# Fitting a nanobody to a bacterial toxin

The starting design was a nanobody that sat against its target, a bacterial toxin, mainly through its CDR2 and CDR3 loops. Every structure and binding outcome described here was computed, not measured.

Target sequence: MAFYWNEDKNKQLKNQRAISFERIVVAIEEGHLIDVFENPNKEKYQNQLIMIVDIDGYAVCVPCVKEDNGDYFLKTLFPSRKYTKVYDLGGNK

Starting nanobody: EVQLVESGGRLVRTGGSLRLSCAASGFTVSDYNMGWFRQAPGKEREVVAAIAAGTDITWHADFVKGRFTISRDNAKNTVYLQMNSLKPEDTAVYYCAATRPGRGIHGGRYPYWGQGTQVTVSS

This is the structural model for those sequences.
């Protein structure tokens, strides 16, 4: 199982949010994956998953697609105040 | 009716290996986050490993990382815990548990539990 992404998007995310896809992969390997679930909007985002990853006490949502070969394409990432509260992450720093 | 039945716990020597099985009925294991928990006498129950619903993505606690591996066989509706390099500190009752996706894979509450299987690791 491998994670991969569009590198132009990764550069954009580093510039806009100071978070890279590499940072996400390391966090998962270090045991900071909190949850994975199907995107609630299944009509528009069929087969899309949302990973919730703890980055420095904040929930970062990572929309991704599971490929037929068992790899995961990471589409984007964004921090979420909602999920930070849902998973009670802010108190763990 | 949801049922989880663990099996495979036994006495093993330090350094040994053991595979636990959790047979599920009344639901499809791939639709749920599945976890292994353990409880030693006089200690609180703790999460050991988990596998996320609908995926092959897993989580392992630091104290078992590199030694234990959770896996799922969807055809058998069964979850496994492969335990290698066992230590006396791994002695505990091991429980299989399930929760719905969106409830967390290791930090959330698991409402469905098996009866447990005893693992004892001797010197």
């Amino acid at each position: 199982m491998a994670f991969y992404w569009n590198e132009d998007k990764n550069k954009q995310l580093k510039n806009q949010r100071a978070i890279s896809f590499e940072r996400i992969v390391v966090a998962i390997e270090e045991g900071h994956l909190i949850d994975v679930f199907e995107n609630p909007n299944k009509e528009k985002y069929q087969n899309q998953l949302i990973m919730i990853v703890d980055i420095d006490g904040y929930a970062v949502c990572v929309p991704c697609v599971k490929e037929d070969n068992g790899d995961y394409f990471l589409k984007t990432l964004f921090p979420s105040r909602k999920y930070t509260k849902v998973y009670d992450l802010g108190g763990n720093k | 009716e949801v049922q989880l039945v663990e099996s495979g716990g036994r006495l093993v020597r330090t350094g040994g290996s053991l595979r636990l099985s959790c047979a599920a009925s009344g639901f499809t294991v791939s639709d749920y986050n599945m976890g292994w928990f353990r409880q030693a006498p006089g200690k609180e129950r703790e999460v050991v490993a988990a596998i996320a619903a609908g995926t092959d993505i897993t989580w392992h606690a630091d104290f078992v990382k590199g030694r234990f591996t959770i896996s799922r066989d969807n055809a058998k509706n069964t979850v496994y815990l492969q335990m290698n390099s066992l230590k006396p500190e791994d002695t505990a009752v091991y429980y299989c548990a399930a929760t719905r996706p969106g409830r967390g894979i290791h930090g959330g509450r698991y409402p469905y539990w098996g009866q447990g299987t005893q693992v004892t690791v001797s010197s």

Numbering runs sequentially along each chain, and residues belong to the nanobody unless assigned to the target.

In CDR2, A52 rested on target V36, I57 lay against target L33 and Y72, and W59 touched and hydrogen-bonded to target G31. D56 formed a salt bridge with target K66 and a backbone hydrogen bond to target Y72. In CDR3, the backbone of G102, R103 and G104 hydrogen-bonded to target D35, while I105 and H106 bonded to the target backbone at I34 and L33, respectively. Framework K65 reached the backbone of target E29.

## Both loops along the target's I34 to E38 strand

Step 1 combined I57M, R103T, I105V and H106L and was predicted to impair binding severely. In the parent, both isoleucines had touched target L33, and H106 had hydrogen-bonded to its backbone, which a leucine side chain cannot do. The variant had no reliable pose, so the cause remained uncertain.

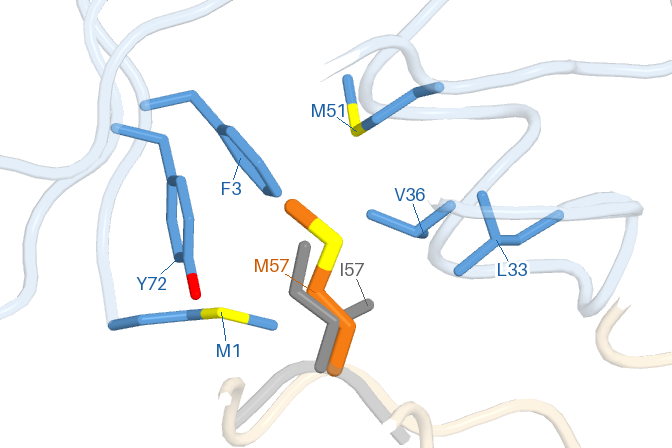
I57M near target L33, V36 and Y72, with the old side chain gray, the new one orange and target residues blue. Dashes in these pictures mark polar contacts in a single prediction; the text counts only contacts that most of the models share.

In step 2, G54S, D56T, R103Y and G104L also greatly impaired predicted binding, leaving the starting design as parent. No dependable pose emerged. Threonine lacks the charge that had paired D56 with target K66, and leucine may have hindered the backbone's approach to target D35.

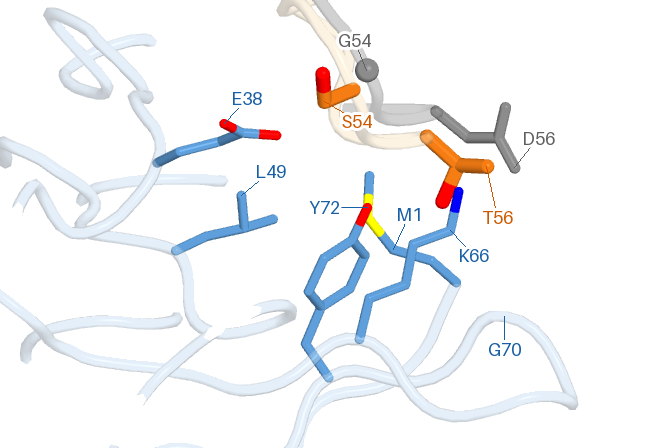
D56T and G54S beside target E38, L49, K66 and Y72.

Step 3 introduced G54F, H106R and G107R, which were predicted to improve binding and were carried forward. G54 had only grazed target K66, whereas F54 lay against target V36, F37, E38 and L49 and made a backbone hydrogen bond to that lysine. R106 bonded to the target backbone at G31 instead of L33, and R107 found no lasting partner. T55 gained contact with target V36 and Y72, while W59 lost its hydrogen bond. Covering a largely hydrophobic patch with a ring plausibly helped, although G54F was not tested alone.

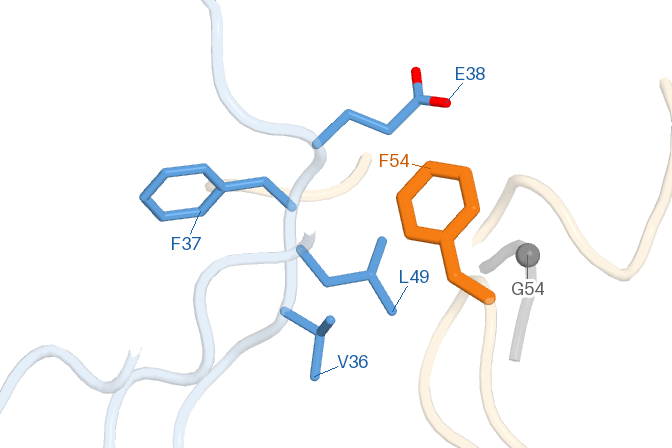
G54F with target V36, F37, E38 and L49.

## CDR3 between the strand and target V86

With D31T, P101S and I105G, step 4 improved predicted binding and became the parent. I105 had lain along target L33, I34 and D35, but G105 made a backbone-to-backbone hydrogen bond with target V86, in a helix. S101 exchanged proline's contact with target F37 for a bond to the backbone of target V36. R107 engaged target H32, and T31 made no stable contact. Glycine's flexibility may have let the loop settle differently.

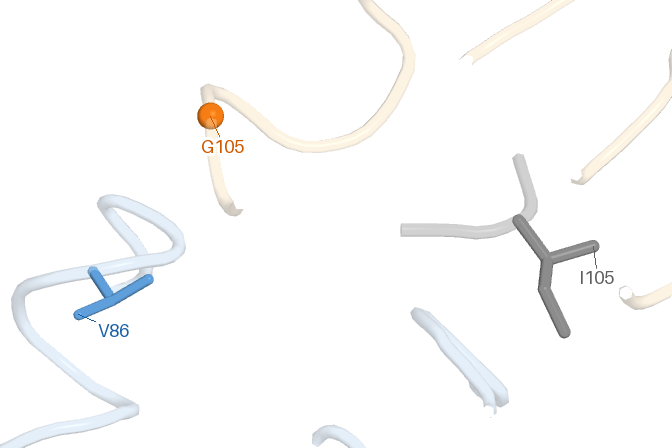
I105G near target V86, with the old binder laid onto the new pose.

## The surface around target V36, F37 and K66

Step 5, made of A52P, F54Y, D56N and G104I, was predicted to impair binding sharply. Tyrosine kept the ring's contacts, P52 touched target L33 and I104 touched target V86. N56 retained the backbone bond to target Y72 but lost the salt bridge to target K66. The missing charge was a reasonable suspect, though not a proven one.

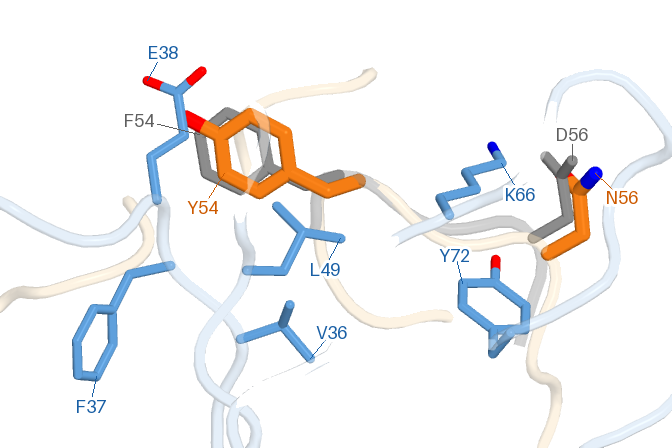
F54Y and D56N among target V36, F37, E38, L49, K66 and Y72.

F54I, W59P and R107Y followed in step 6 and badly impaired modelled binding. The variant could not be placed with confidence. It lacked the ring that had covered target V36 and F37, the tryptophan on target G31, and the arginine that had engaged target G31, H32, I34 and D54. Any of these losses could have mattered.

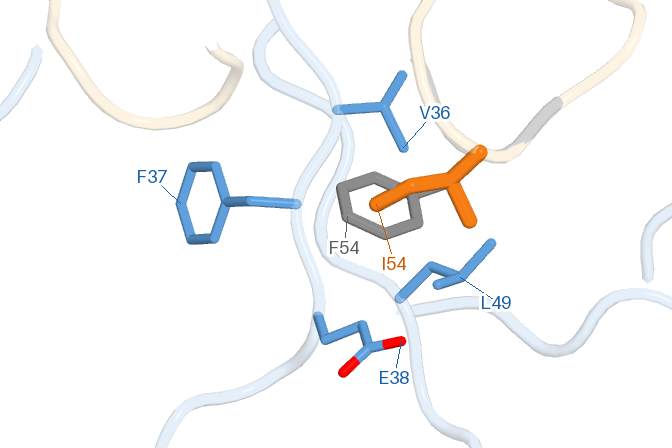
F54I with target V36, F37, E38 and L49.

Step 7 tried A52V, S101R and G102L, and predicted binding was much impaired. Locally the larger side chains found partners, including a salt bridge from R101 to target D35. However, the pose shifted, and D56 lost its bonds to target K66 and Y72. New contacts in CDR3 apparently came at the expense of CDR2.

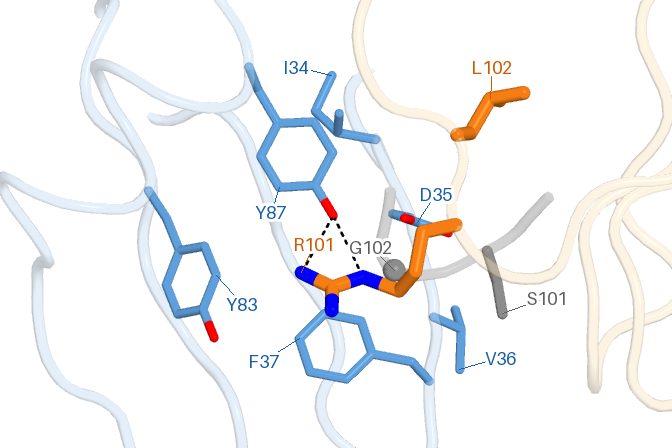
S101R and G102L near target D35, F37, Y83 and Y87.

In step 8, A52D, I57R, S101R and R106N were predicted to impair binding heavily. No trustworthy pose resulted. I57 had nestled among target M1, F3, L33 and Y72, and A52 had sat near target L33 and V36, so charges probably suited these nonpolar surroundings poorly. Asparagine also could not reproduce the parent's salt bridge from R106 to target D88.

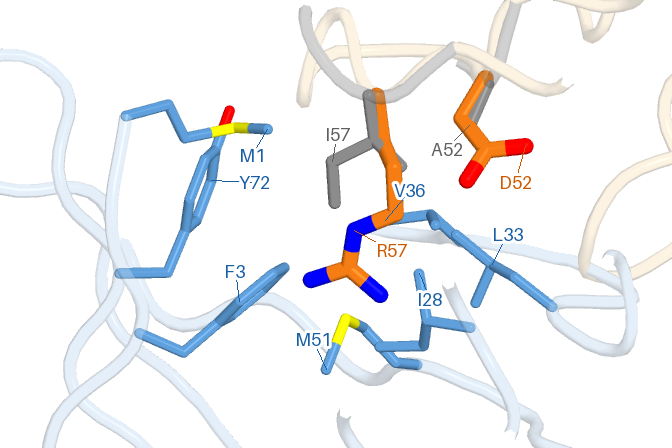
I57R and A52D near target M1, F3, L33, V36 and Y72, with the variant laid onto the earlier design's pose.

## Target D35 and the V86 to D88 edge

Step 9 brought N33V, G102Y and G105E, which strongly impaired predicted binding. The hydrogen bonds from N33 and the G102 backbone to target D35 disappeared, as did the bond from G105 to target V86. Y102 leaned on target F37, but that packing seemingly could not replace the polar contacts.

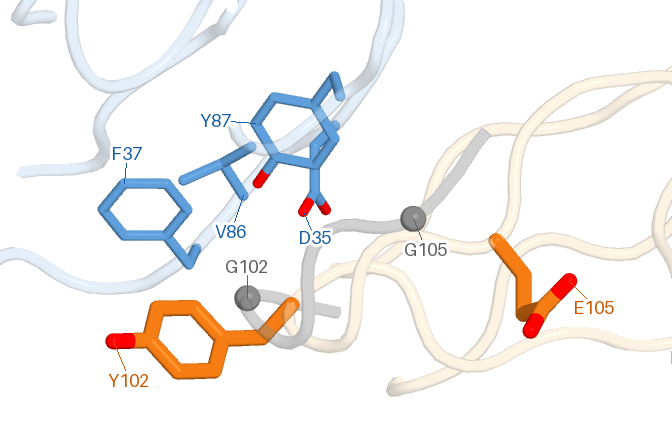
G102Y and G105E with target D35, F37, V86 and Y87.

For step 10, I57L, S101P and R106G were predicted to impair binding by a wide margin. L57 kept most of isoleucine's neighbours but lost target Y72, and P101 traded a hydrogen bond for contact with target F37. The salt bridge to target D88 went with R106, and R107 also lost its bridge to target D54, suggesting a more loosely anchored CDR3.

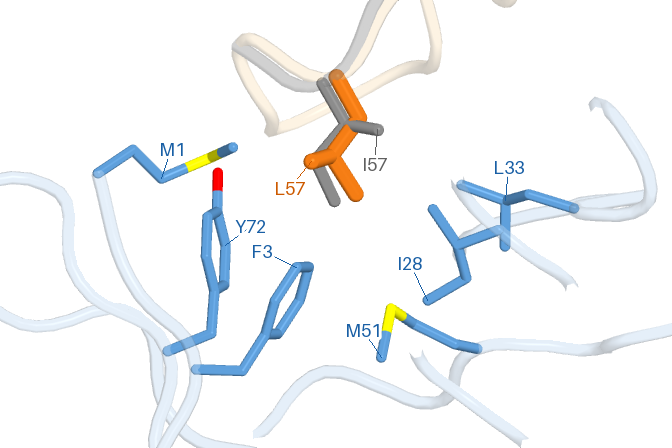
I57L among target M1, F3, I28, L33, M51 and Y72.

A52G, S101P, G105P and R107F, in step 11, greatly impaired computed binding. Proline, which restricts the backbone and has no amide hydrogen, did not keep the bond from position 105 to target V86. F107 held none of arginine's contacts, and in CDR2, D56 let go of target K66 and Y72.

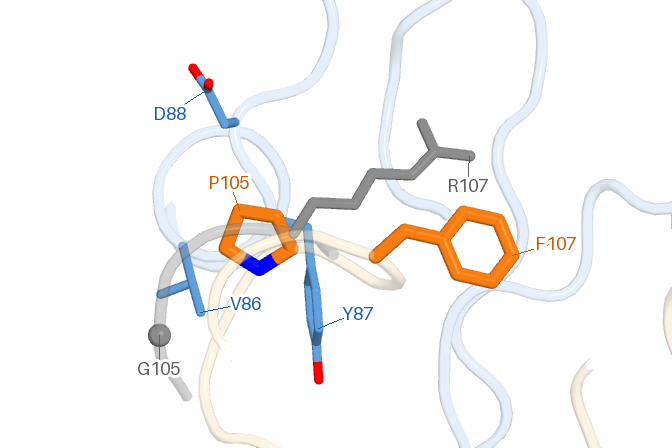
R107F and G105P with target V86, Y87 and D88, the old binder laid onto the new pose.

## The nonpolar patches beneath CDR2

Step 12 combined F54G, T99R, R103S and P111D and was predicted to impair binding severely. Returning to glycine removed the packing on target V36, F37, E38 and L49. R99 gained a salt bridge with target D35 and a bond to the backbone of target I34, while S103 and D111 offered little or no contact. The result was consistent with the ring having mattered in step 3.

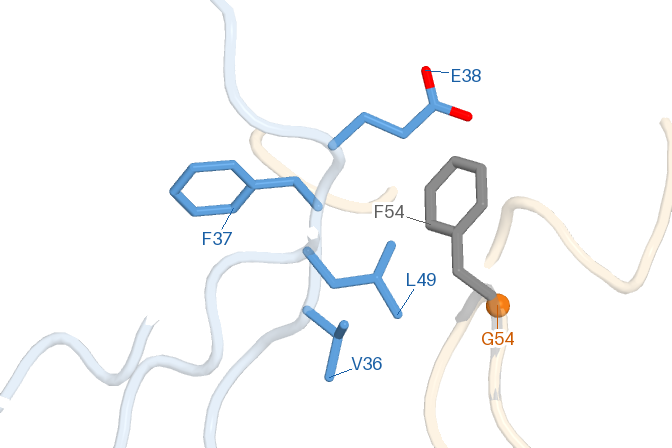
F54G with target V36, F37, E38 and L49.

In step 13, N33Q, A52L, F54L and T55V left predicted binding markedly impaired. Q33 and V55 preserved their predecessors' contacts, and L52 touched target L33. L54 reached target V36 and F37 but no longer target E38 or L49. Leucine may have been too small to span the patch, though the other mutations could have contributed.

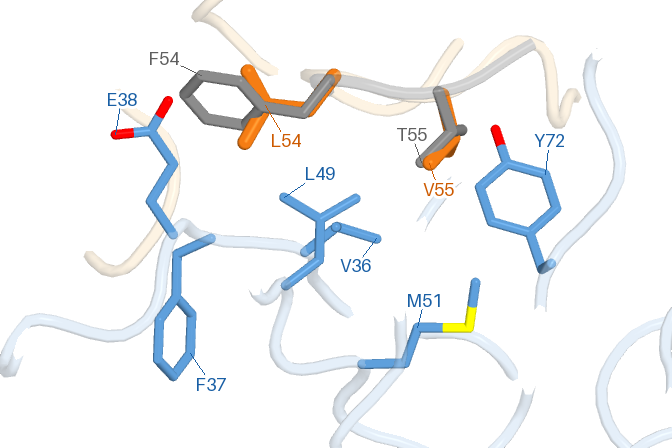
F54L and T55V beside target V36, F37, E38, L49 and Y72.

Step 14 made T55N, I57P, G105A and R106L, which were expected to impair binding greatly. With no convincing pose, only the parent offered clues. T55 and I57 had covered nonpolar target residues including V36 and L33, and R106 had supplied a charge for target D88 that leucine lacks.

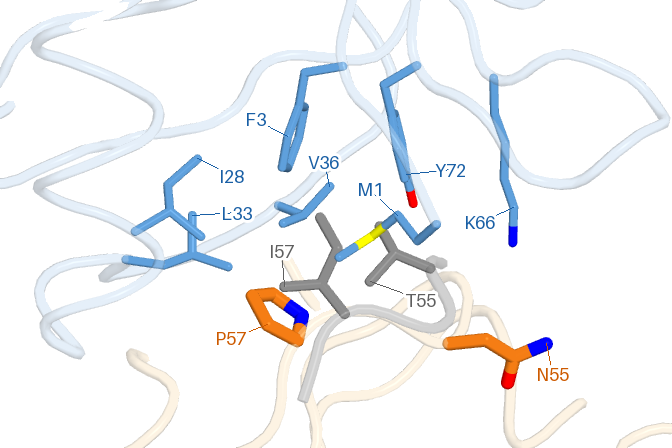
I57P and T55N near target M1, F3, L33, V36 and Y72.

## CDR3 across target D35, F37 and Y87

T99K, R100E, G102N and G108F, in step 15, were predicted to improve binding, and this variant became the parent. N102 kept the backbone bond to target D35 and added contact with target F37. R107 gained a bond to the backbone of target L33 while leaving target H32, and S101 lost its bond to target V36. Positions 99, 100 and 108 had no persistent target contact before or after, so the contacts could not explain any part they played.

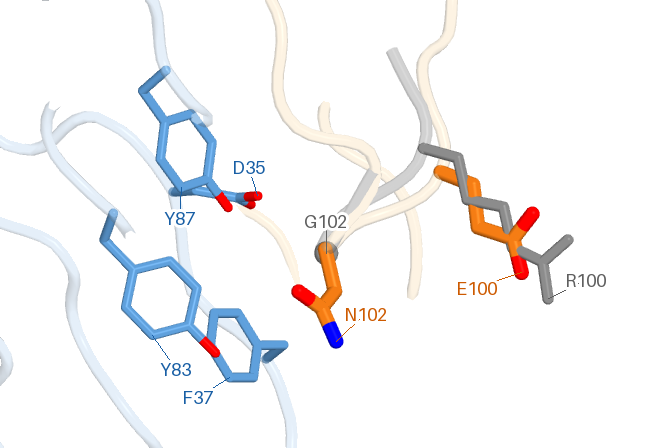
G102N and R100E with target D35, F37, Y83 and Y87.

Step 16 tested S101G, G105A and R106S, which impaired predicted binding. Each new residue merely brushed the target. The packing of S101 on target F37, the bond from G105 to target V86 and the salt bridge from R106 to target D88 were all lost, and a new contact between I57 and target M51 apparently did not compensate.

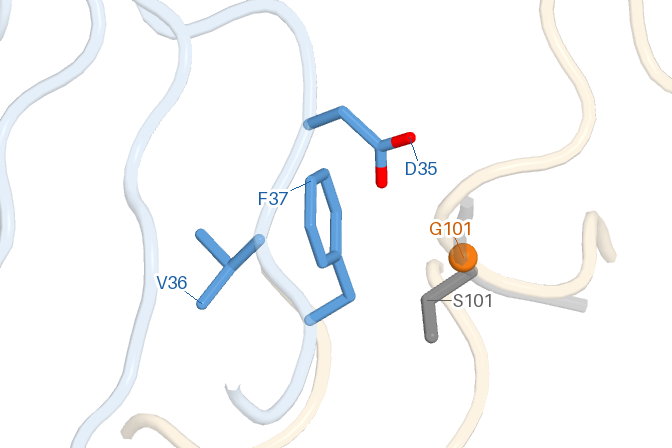
S101G beside target D35, V36 and F37.

In step 17, S101P, G105V, R107G and R109N were predicted to impair binding sharply. P101 still touched target F37, but V105 bonded to target I34 instead of target V86, much as I105 once had. G107 gave up arginine's hold on target G31, L33 and I34, while position 109 remained without a partner. The loop had probably lost useful anchors on both sides.

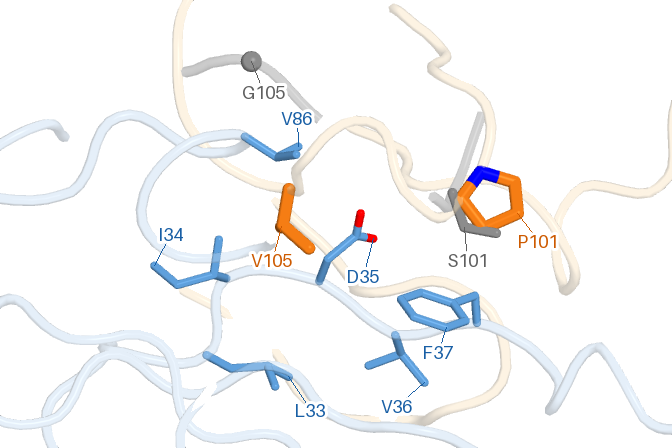
S101P and G105V with target I34, F37 and V86.

F54N, D56G, N102F and G104F made up step 18 and severely impaired modelled binding. No reliable pose was found. The variant had lost both the ring that covered target V36 and F37 and the charge facing target K66, so the effect of the bulky CDR3 residues could not be separated out.

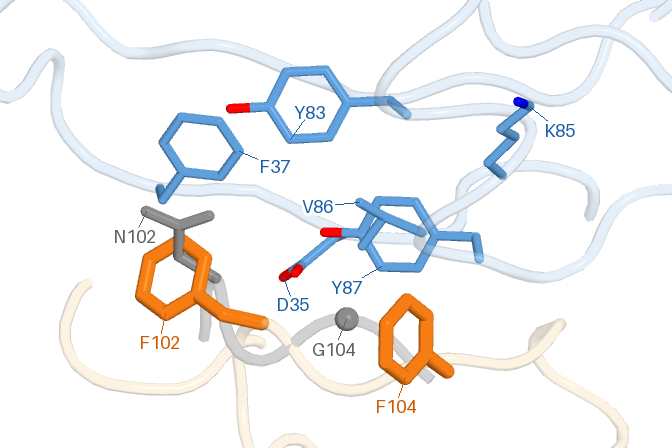
G104F and N102F near target D35, F37, V86 and Y87.

Step 19 introduced S101W, R103N and G105Y, and predicted binding was heavily impaired. Small residues had sat against target F37 and V86, while R103 had scarcely made contact. Large aromatics may have crowded the loop, but the pose was too uncertain to confirm this.

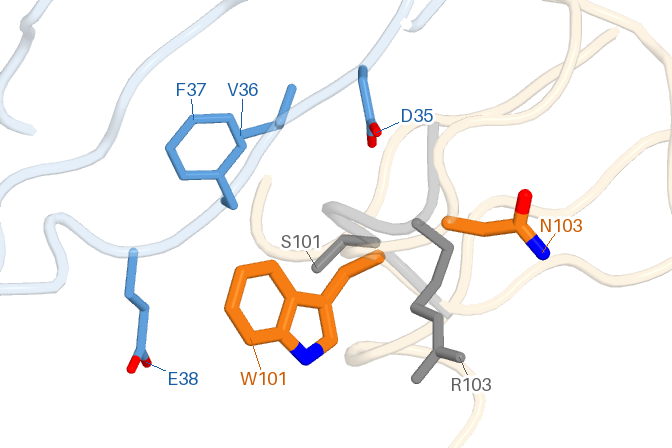
S101W and R103N beside target D35, V36, F37 and E38.

## The whole interface

The best design came from step 15 and was predicted to bind far better than the start. It carried G54F, H106R and G107R from step 3, D31T, P101S and I105G from step 4, and T99K, R100E, G102N and G108F from step 15.

Final nanobody: EVQLVESGGRLVRTGGSLRLSCAASGFTVSTYNMGWFRQAPGKEREVVAAIAAFTDITWHADFVKGRFTISRDNAKNTVYLQMNSLKPEDTAVYYCAAKESNRGGRRFRYPYWGQGTQVTVSS

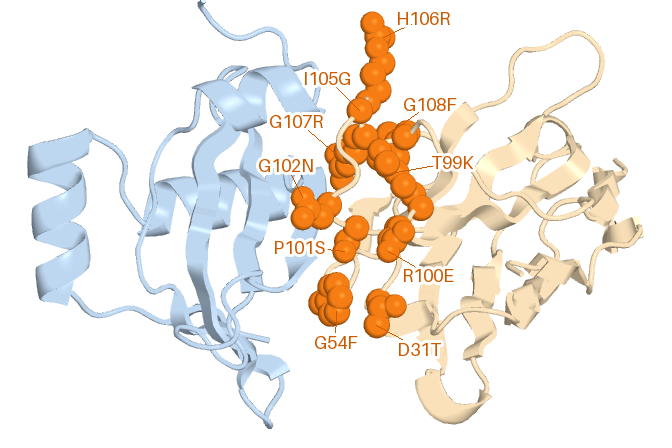
The final complex, with the target pale blue, the binder pale orange and side chains that differ from the start as orange spheres.

Because mutations always came in groups, preferences at single positions remained inferences. In CDR2, the predictions favored phenylalanine at 54 across target V36, F37, E38 and L49, threonine at 55 against target V36 and Y72, and aspartate at 56 opposite target K66. Isoleucine at 57 suited the nonpolar surface of target M1, F3, I28 and L33, with W59 resting on target G31.

Elsewhere they favored hydrogen bonds to target D35 from N33 and the backbone of 102, modest side chains at 101 and 102 against target F37, and glycine at 105 to meet the backbone of target V86. Arginine was preferred at 106 for target D88 and at 107 for the target backbone at G31 and L33.

The predictions disfavored combinations that removed the ring at 54, neutralized 56, placed charges at 52 and 57, enlarged 101, 104 or 105, or replaced either of those arginines. In the variants tried, a new salt bridge to target D35 did not make up for losing the established CDR2 contacts.